# Tuning a minibinder against ribonuclease VapC

The starting design is a helical minibinder of 93 residues that rests its first two helices against a largely helical face of its target, the ribonuclease VapC from Actinomycetota.

Target sequence: MTVVVDANVAIAVLNPDHPFHRAAIRRCLTADGVAILSVTRAEALIHPSRLQRLDQANAVLDHLGFRTDPVTDDVADQARALRAAYGNRSFPIVDAVVVAAGVVHGYTIVTCDQKWPDIAEAEIEVLVPE

Starting design: GLTRKELVEEMFYLFIDFAAEMDLDPEEAKKALKLLKKLYKNSDGGDAKKTYKAFKKLFKDMSKRVEGTDNKKAKKIKKELEKAMEELEKSLQ

Backbone model:
Amino acid sequence: MTVVVDANVAIAVLNPDHPFHRAAIRRCLTADGVAILSVTRAEALIHPSRLQRLDQANAVLDHLGFRTDPVTDDVADQARALRAAYGNRSFPIVDAVVVAAGVVHGYTIVTCDQKWPDIAEAEIEVLVPE
Amino acid sequence: GLTRKELVEEMFYLFIDFAAEMDLDPEEAKKALKLLKKLYKNSDGGDAKKTYKAFKKLFKDMSKRVEGTDNKKAKKIKKELEKAMEELEKSLQ
Repeated sequence: MTVVVDANVAIAVLNPDHPFHRAAIRRCLTADGVAILSVTRAEALIHPSRLQRLDQANAVLDHLGFRTDPVTDDVADQARALRAAYGNRSFPIVDAVVVAAGVVHGYTIVTCDQKWPDIAEAEIEVLVPE
Repeated sequence: GLTRKELVEEMFYLFIDFAAEMDLDPEEAKKALKLLKKLYKNSDGGDAKKTYKAFKKLFKDMSKRVEGTDNKKAKKIKKELEKAMEELEKSLQ
């Protein structure tokens, strides 16, 4: 089963002190594949880039086998539909794009402590901290 | 005690931190991580001992680099990883 992760899962992976660090890594370890959208990966790498540790952060994601996927037109259109149906300040377009990738491709969407609405089309897995 | 899967999880966390601390070549580290993923998924299978031995060989080569450094954090991680490896090895035979 391939999973798709949001930015906070990737950030947790990259930060040993993050409360979800161990849970995020364990989930990546147990998955058959880990997908991350290109824009989601970019978001997660902003902080390491500011610390001049971009290469090290990329190496960690590569070691975990993260596959970087583009935001295709089908995924963007699905994100529009999800945002229109469920969207508010608790479900911004950047989160909707991640969920849309999961819906379009049949991936489980993995996230940390998120307050998304109940989205009938999506299989969402919320991590529990270690 | 920890189960085989729990020990391999611990080895996975420790190896990622070790690879980052030692700035290991990404392709070299990837080989070791693939073996740990295989070992995790197959910890009770007939190939577990062979997979573990392959990881141990790679890690032994990588860990020699620590001996020539003053990196206390890398040395601590190495020791913790070796402890988890010893526990797993006992479980395997």

Every structure and every change in binding described here is computed, not measured.

On binder helix 1, E9 lies against target R26, and E10 forms a salt bridge with target R22. Binder Y13 hydrogen-bonds to the backbone of that arginine and packs against target R22 and I25. Binder F12 meets target L29 and L64, while binder I16 meets target I25 and V60. From helix 2, L33 touches target H63, and Y40 covers target L29 and T30. Each mutant is made from, and compared with, the baseline, meaning the best design so far.

1. Problem: Is predicted binding impaired by A29I, in helix 2? Solution: Not at all; it is enhanced. The alanine has no lasting contact, whereas isoleucine reaches target Q56, A59 and V60, and binder P26 also settles against target Q56. The larger, branched hydrophobic side chain probably fills space that a methyl group leaves open. A29I joins the baseline.

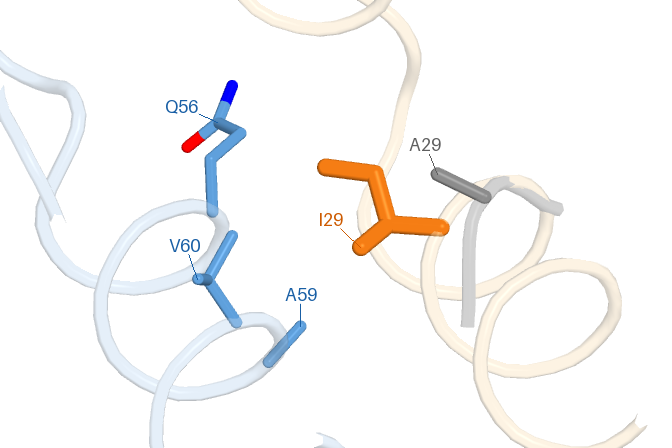
A29I beside target Q56, A59 and V60, with the old binder laid onto the new pose, the old side chain gray, the new one orange and target residues blue. Here and below, any dashes link polar atoms that lie close in one sampled model; a bond that most other predictions lack is treated as absent in the text.

2. Problem: Up, down or flat: how does A20K, in helix 1, affect modelled binding? Solution: Up, by a wide margin. Alanine only grazes target P16 and R53, while lysine packs against that proline. Its long hydrocarbon stem may suit the nonpolar ring, although this seems a modest change for so large a gain, especially as binder D17 loses a hydrogen bond to target H21. A20K is carried forward.

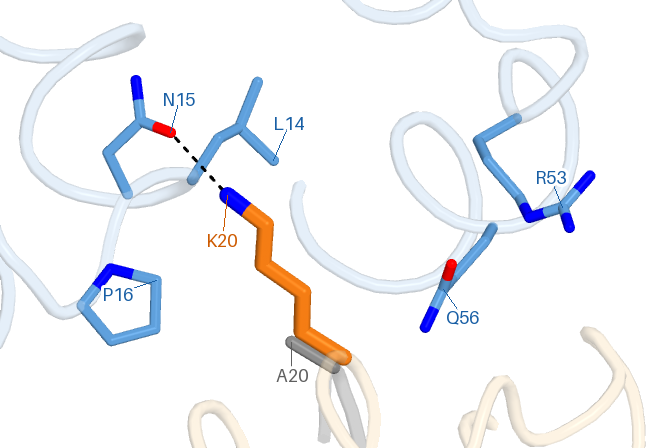
A20K with target L14, N15, P16, R53 and Q56.

3. Problem: Does Y40W, in helix 2, reduce the binder's predicted hold on the target? Solution: Yes, the hold is reduced. In the baseline, tyrosine rests on target L29; tryptophan touches both L29 and T30. The contacts alone do not explain the loss, though the larger ring may fit this spot less comfortably. Touching more of the target is no guarantee of improvement, and Y40 stays.

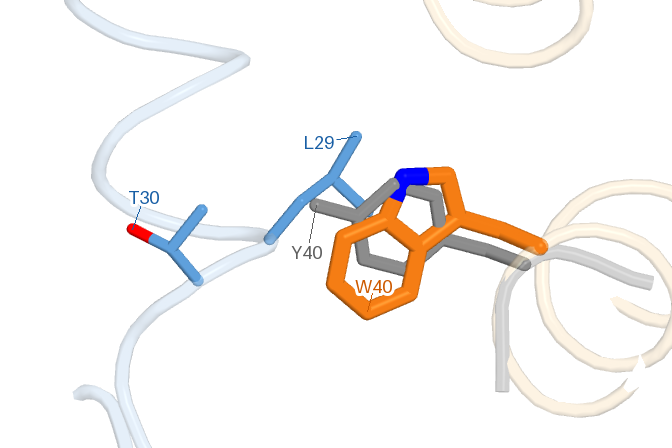
Y40W next to target L29 and T30.

4. Problem: If the baseline acquires D17R in helix 1 and K37Y in helix 2, which way is binding expected to move? Solution: Upward. Binder D17 simply leans on target P16; arginine keeps that contact, hydrogen-bonds to the proline's backbone and forms a salt bridge with the target's own D17. At binder position 37, lysine's hydrogen bond to the backbone of target L64 gives way to tyrosine packing against target L29, L64 and G65. Elsewhere, binder Y13 regains its bond to the backbone of target R22, and binder K41 bonds to the backbone of target L29 and A31, while binder I16 and L33 leave target I25 and H63, respectively. A positive charge near an acid and a ring on a hydrophobic patch both make chemical sense, but neither can be credited alone. Both are kept.

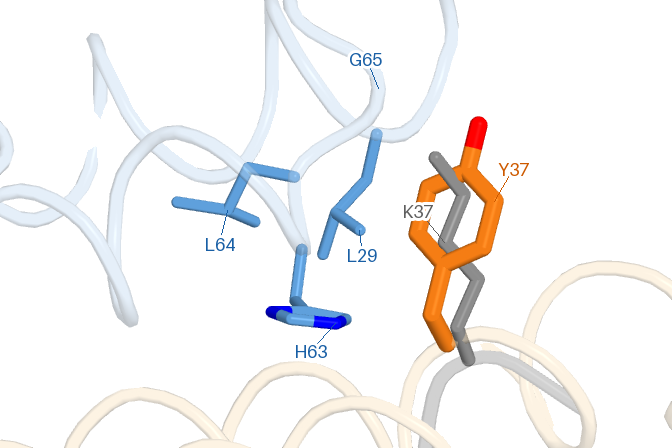
K37Y among target L29, H63, L64 and G65.

5. Problem: In computed binding, is I16L, in helix 1, an improvement or a regression? Solution: Neither; it performs on par. Isoleucine touches target H21, and leucine extends to target I25 and V60 as well. The two hydrophobic side chains are the same size and seem to serve equally well here, despite their different branching. The baseline keeps I16.

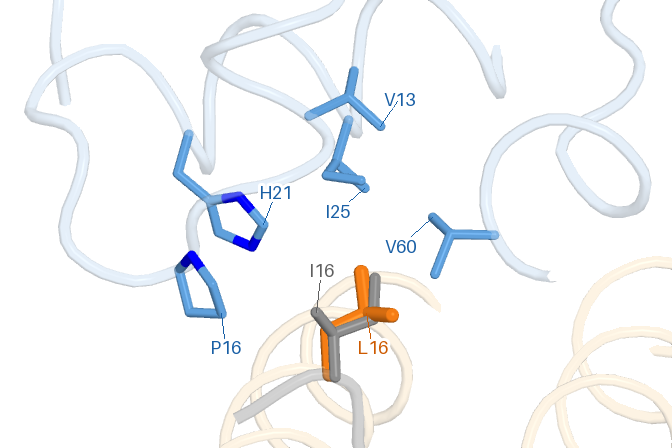
I16L with target V13, P16, H21, I25 and V60.

6. Problem: Is predicted binding impaired by Y13L, in helix 1? Solution: No, it is preserved. Leucine gives up the hydrogen bond to the backbone of target R22 but still lies against target R22 and I25. Meanwhile, binder E10 gains a salt bridge with target R26, and binder I16 returns to target I25. Either the packing matters more than the hydrogen bond or these gains compensate. Y13 remains.

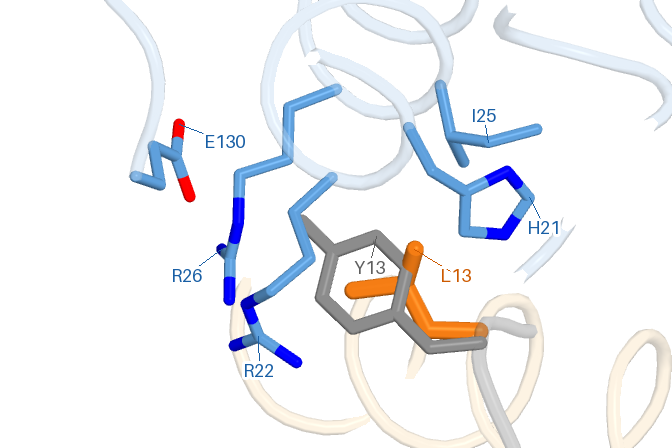
Y13L near target H21, R22, I25 and R26.

7. Problem: Does V8A, in helix 1, send modelled binding up, send it down or leave it flat? Solution: Down. Neither valine nor alanine makes lasting contact with the target, so the interface offers no explanation. One possibility is that valine helps support the binder's own helices in their binding arrangement. The mutation is dropped.

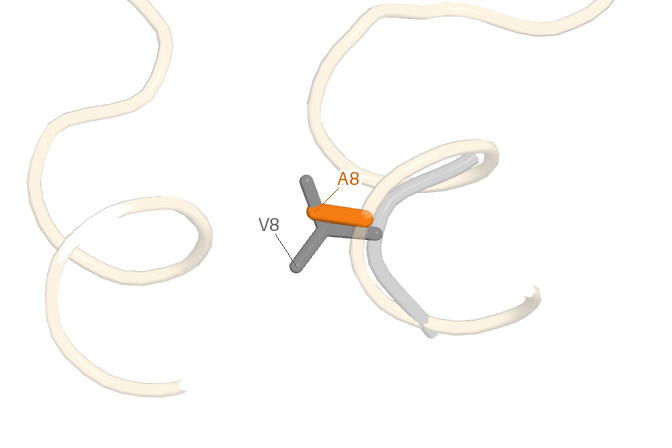
V8A, with no target residue near enough to be drawn.

8. Problem: Do F12V in helix 1 and A48I in helix 3 together loosen the predicted hold? Solution: No, the hold is about the same. Phenylalanine contacts target L29 and L64, whereas valine contacts target I25 and L29, and binder I29 picks up target V60. Binder position 48 stays off the interface. A smaller hydrophobic residue appears tolerable at position 12, at least in this pairing. Neither mutation is adopted.

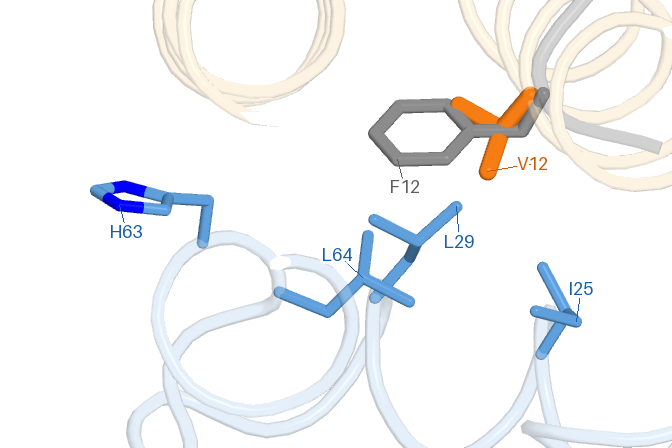
F12V alongside target I25, L29, H63 and L64.

9. Problem: Suppose the baseline acquires E10Y, in helix 1; where does computed binding go? Solution: Steeply downward. Glutamate forms a salt bridge with target R22, which the uncharged tyrosine merely brushes. New hydrogen bonds to target Q56, from binder D23 and the backbone of binder L24, do not rescue the mutant. Losing the charge pair is a likely cause, and E10 stays.

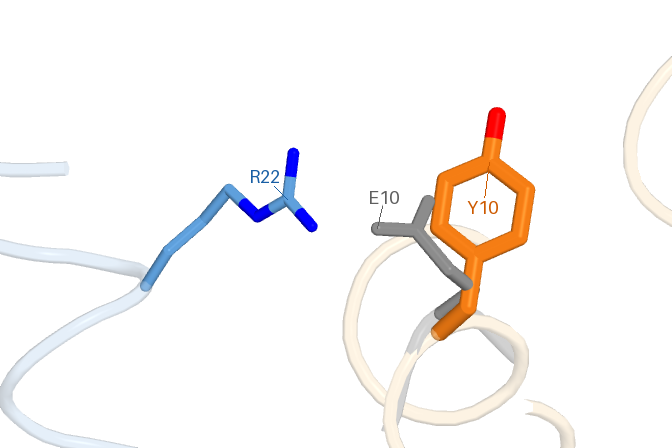
E10Y beside target R22.

10. Problem: For predicted binding, is Y13D, in helix 1, an improvement or a regression? Solution: A regression. Aspartate still touches target R22 and finds a hydrogen bond to target H21, but loses both the bond to the R22 backbone and the contact with target I25. The salt bridge between binder R17 and target D17 also disappears. Since leucine is tolerated without the backbone bond, the trouble probably lies in lost hydrophobic packing or the added charge. The baseline is unchanged.

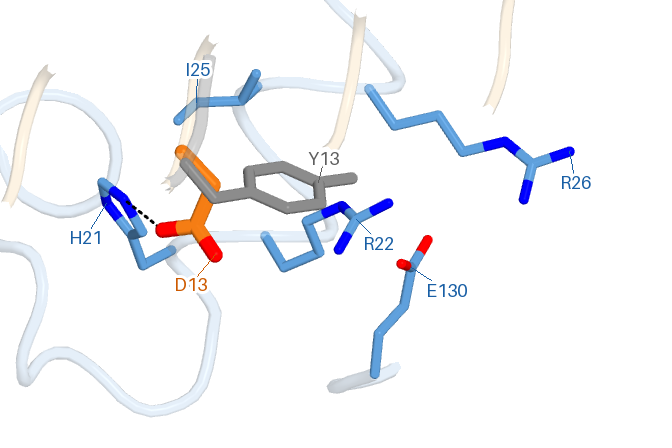
Y13D with target H21, R22, I25 and R26.

11. Problem: Is modelled binding impaired by K30S, in helix 2? Solution: No, it holds steady. Lysine lies against target H63; serine keeps that contact and adds a hydrogen bond, while binder L33 also meets the histidine. Neither the length nor the charge of lysine seems necessary here, but serine brings no clear advantage, so K30 remains.

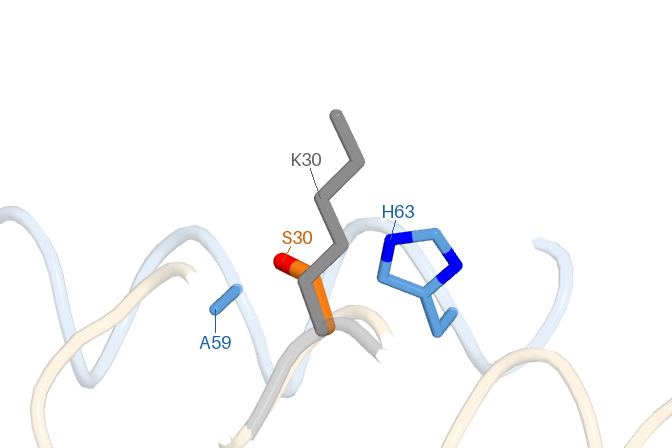
K30S near target A59 and H63.

12. Problem: Up, down or flat: what does E10S, in helix 1, do to predicted binding? Solution: Down. The salt bridge with target R22 vanishes, and serine finds no stable partner. Binder E9 also ends up near target E130, where like charges may repel. With both a large and a small neutral replacement faring worse, the negative charge looks like the useful feature of E10, which is retained.

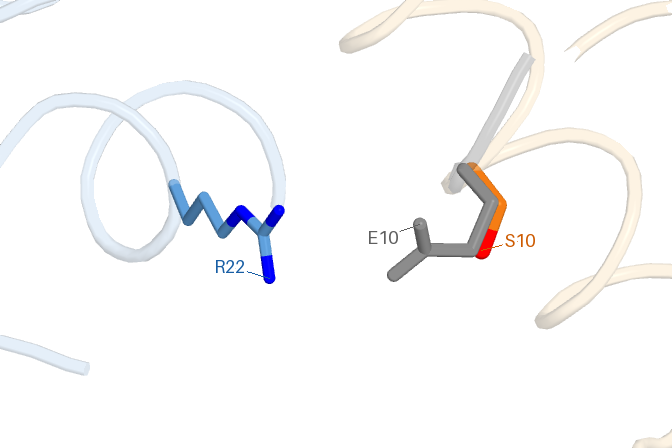
E10S next to target R22.

13. Problem: Does I29N, in helix 2, reduce the binder's computed grip? Solution: Yes, greatly. Isoleucine sits against target Q56 and A59, while asparagine keeps only A59, and a new contact between binder L33 and target H63 does not make up the difference. Both small alanine and polar asparagine trail isoleucine, suggesting that this site rewards hydrophobic bulk. I29 stays.

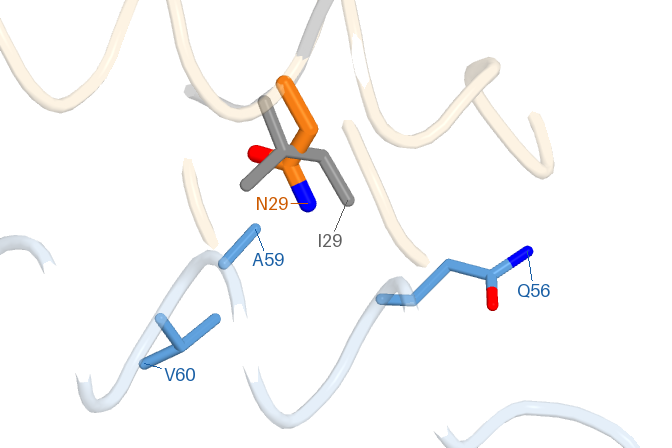
I29N with target Q56, A59 and V60.

14. Problem: If the baseline takes on K30Y, in helix 2, which way is binding expected to move? Solution: Sharply downward. Tyrosine rests on target H63 just as lysine does, so the contacts leave the drop unexplained. Given that flexible lysine and small serine both serve, a rigid, bulky ring may be hard to accommodate. The mutant is set aside.

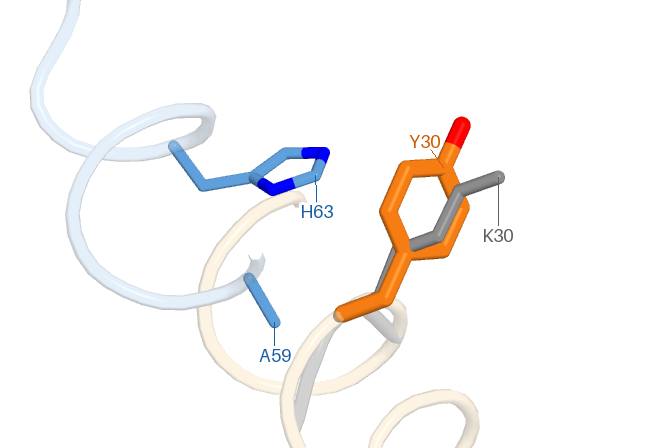
K30Y beside target A59 and H63.

15. Problem: In modelled binding, is K41E, in helix 2, an improvement or a regression? Solution: A large regression. Lysine hydrogen-bonds to the backbone of target L29 and A31, whereas glutamate makes no sustained contact. Backbone carbonyl oxygens need a hydrogen-bond donor, which lysine supplies and a negatively charged carboxylate cannot. That mismatch plausibly contributes to the loss, and K41 is kept.

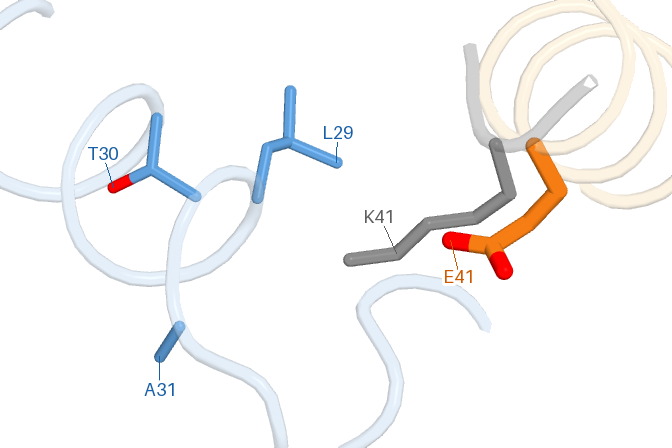
K41E near target L29, T30 and A31.

16. Problem: Is predicted binding impaired by Y40I, in helix 2? Solution: Yes, severely. Tyrosine lies against target L29, but the shorter isoleucine hardly reaches it. As tryptophan also falls behind, hydrophobic character alone seems insufficient; the size and flat shape of tyrosine may be what fits. Y40 remains in the baseline.

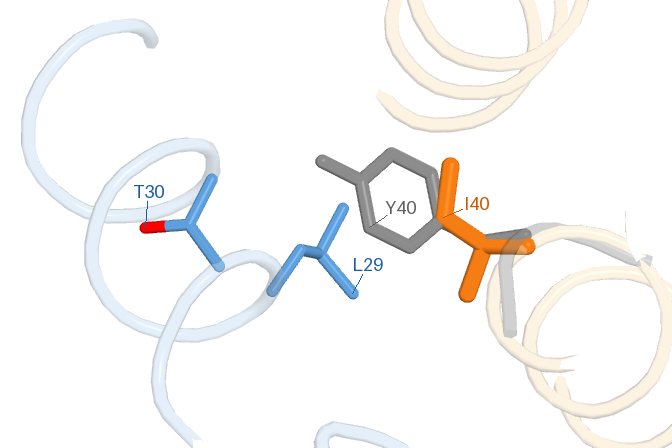
Y40I with target L29 and T30.

17. Problem: Is computed binding up, down or flat with Y37M, in helix 2? Solution: Flat. Methionine keeps tyrosine's contacts with target L29 and L64, though not G65, so a flexible hydrophobic chain can apparently stand in for the ring. Binder L33 gains target H63, and binder K41 loses its bonds to the backbone of target L29 and A31. Their loss without evident cost suggests that K41E suffers from more than missing bonds, perhaps from the reversed charge. Y37 stays.

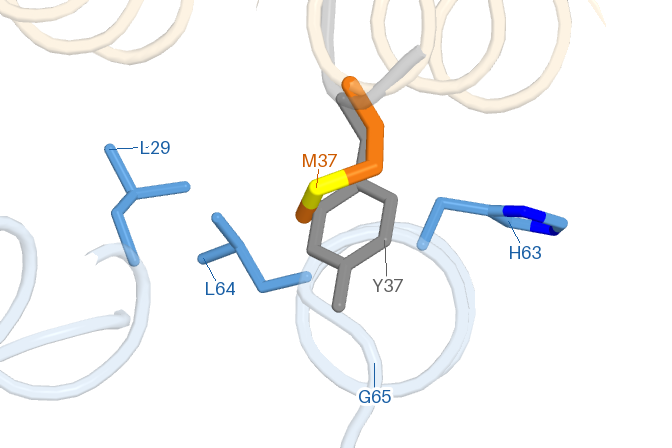
Y37M among target L29, H63, L64 and G65.

18. Problem: Do P26A in helix 2 and E67K in helix 3 weaken the predicted hold? Solution: No, it is essentially unaffected. Proline touches target D55 and Q56, and alanine retains only D55. Binder position 67 has no regular partner on the target with either charge. The proline's contact with Q56 looks dispensable, although paired mutations could mask each other. Neither is carried forward.

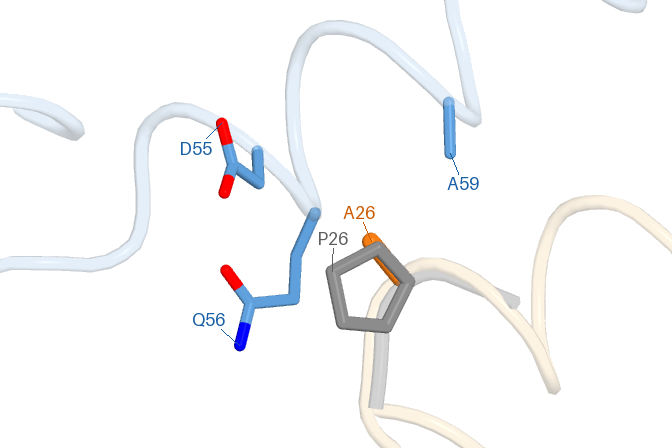
P26A beside target D55, Q56 and A59.

19. Problem: Suppose the baseline acquires P26Q, in helix 2; where is binding expected to move? Solution: Nowhere much; it stays flat. Like alanine, glutamine keeps proline's contact with target D55 and lets go of target Q56. This single mutation supports the idea that the position accepts quite different side chains. The baseline keeps P26.

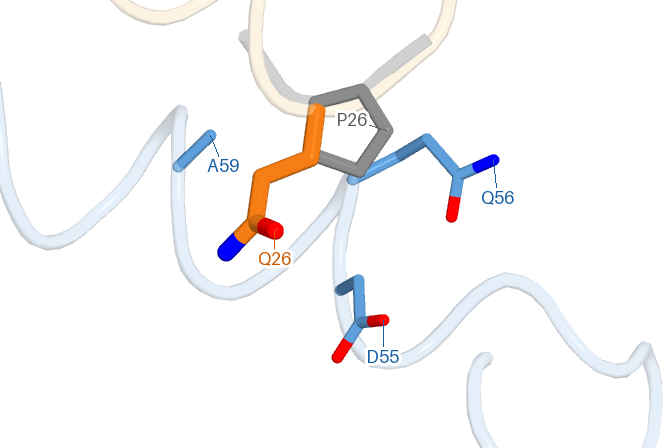
P26Q with target D55, Q56 and A59.

The best design overall is mutant 4, which carries A29I, A20K, D17R and K37Y. Its predicted binding is far better than that of the starting design, and its interface is modelled with confidence.

Final design: GLTRKELVEEMFYLFIRFAKEMDLDPEEIKKALKLLYKLYKNSDGGDAKKTYKAFKKLFKDMSKRVEGTDNKKAKKIKKELEKAMEELEKSLQ

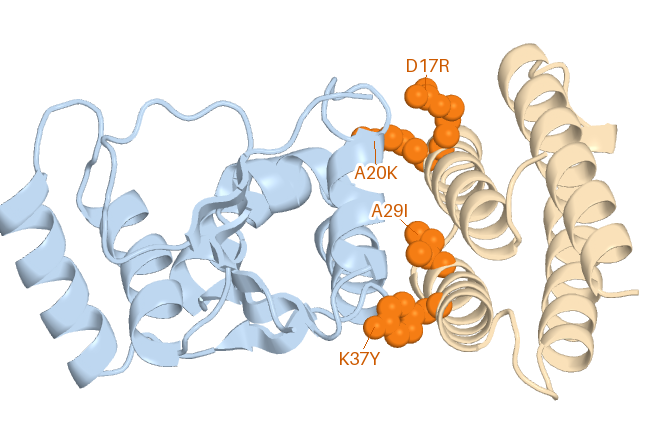
The whole final complex, with the target pale blue, the binder pale orange and the side chains that differ from the start as orange spheres.

What, then, does this target want from a binder? Along helix 1, the predictions favor a negative charge at position 10 to pair with target R22, and tyrosine or leucine at 13 to cover target R22 and I25. They favor lysine over alanine at 20, against target P16. Arginine at 17, facing target P16 and D17, is favored in combination with tyrosine at 37. Binder positions 12 and 16 tolerate the hydrophobic alternatives tried.

Along helix 2, the predictions favor hydrophobic bulk at position 29 against target Q56 and A59. Around target L29, they favor tyrosine or methionine at binder position 37, tyrosine at 40 and a positively charged hydrogen-bond donor at 41. Binder position 26 is permissive, and 30 accepts lysine or serine beside target H63.

The binder changes that the predictions advise against are neutral replacements at 10, acids at 13 or 41, a small or polar residue at 29, tyrosine at 30, and tryptophan or isoleucine at 40. They also disfavor trimming V8 to alanine, even though that residue makes no lasting contact with the target.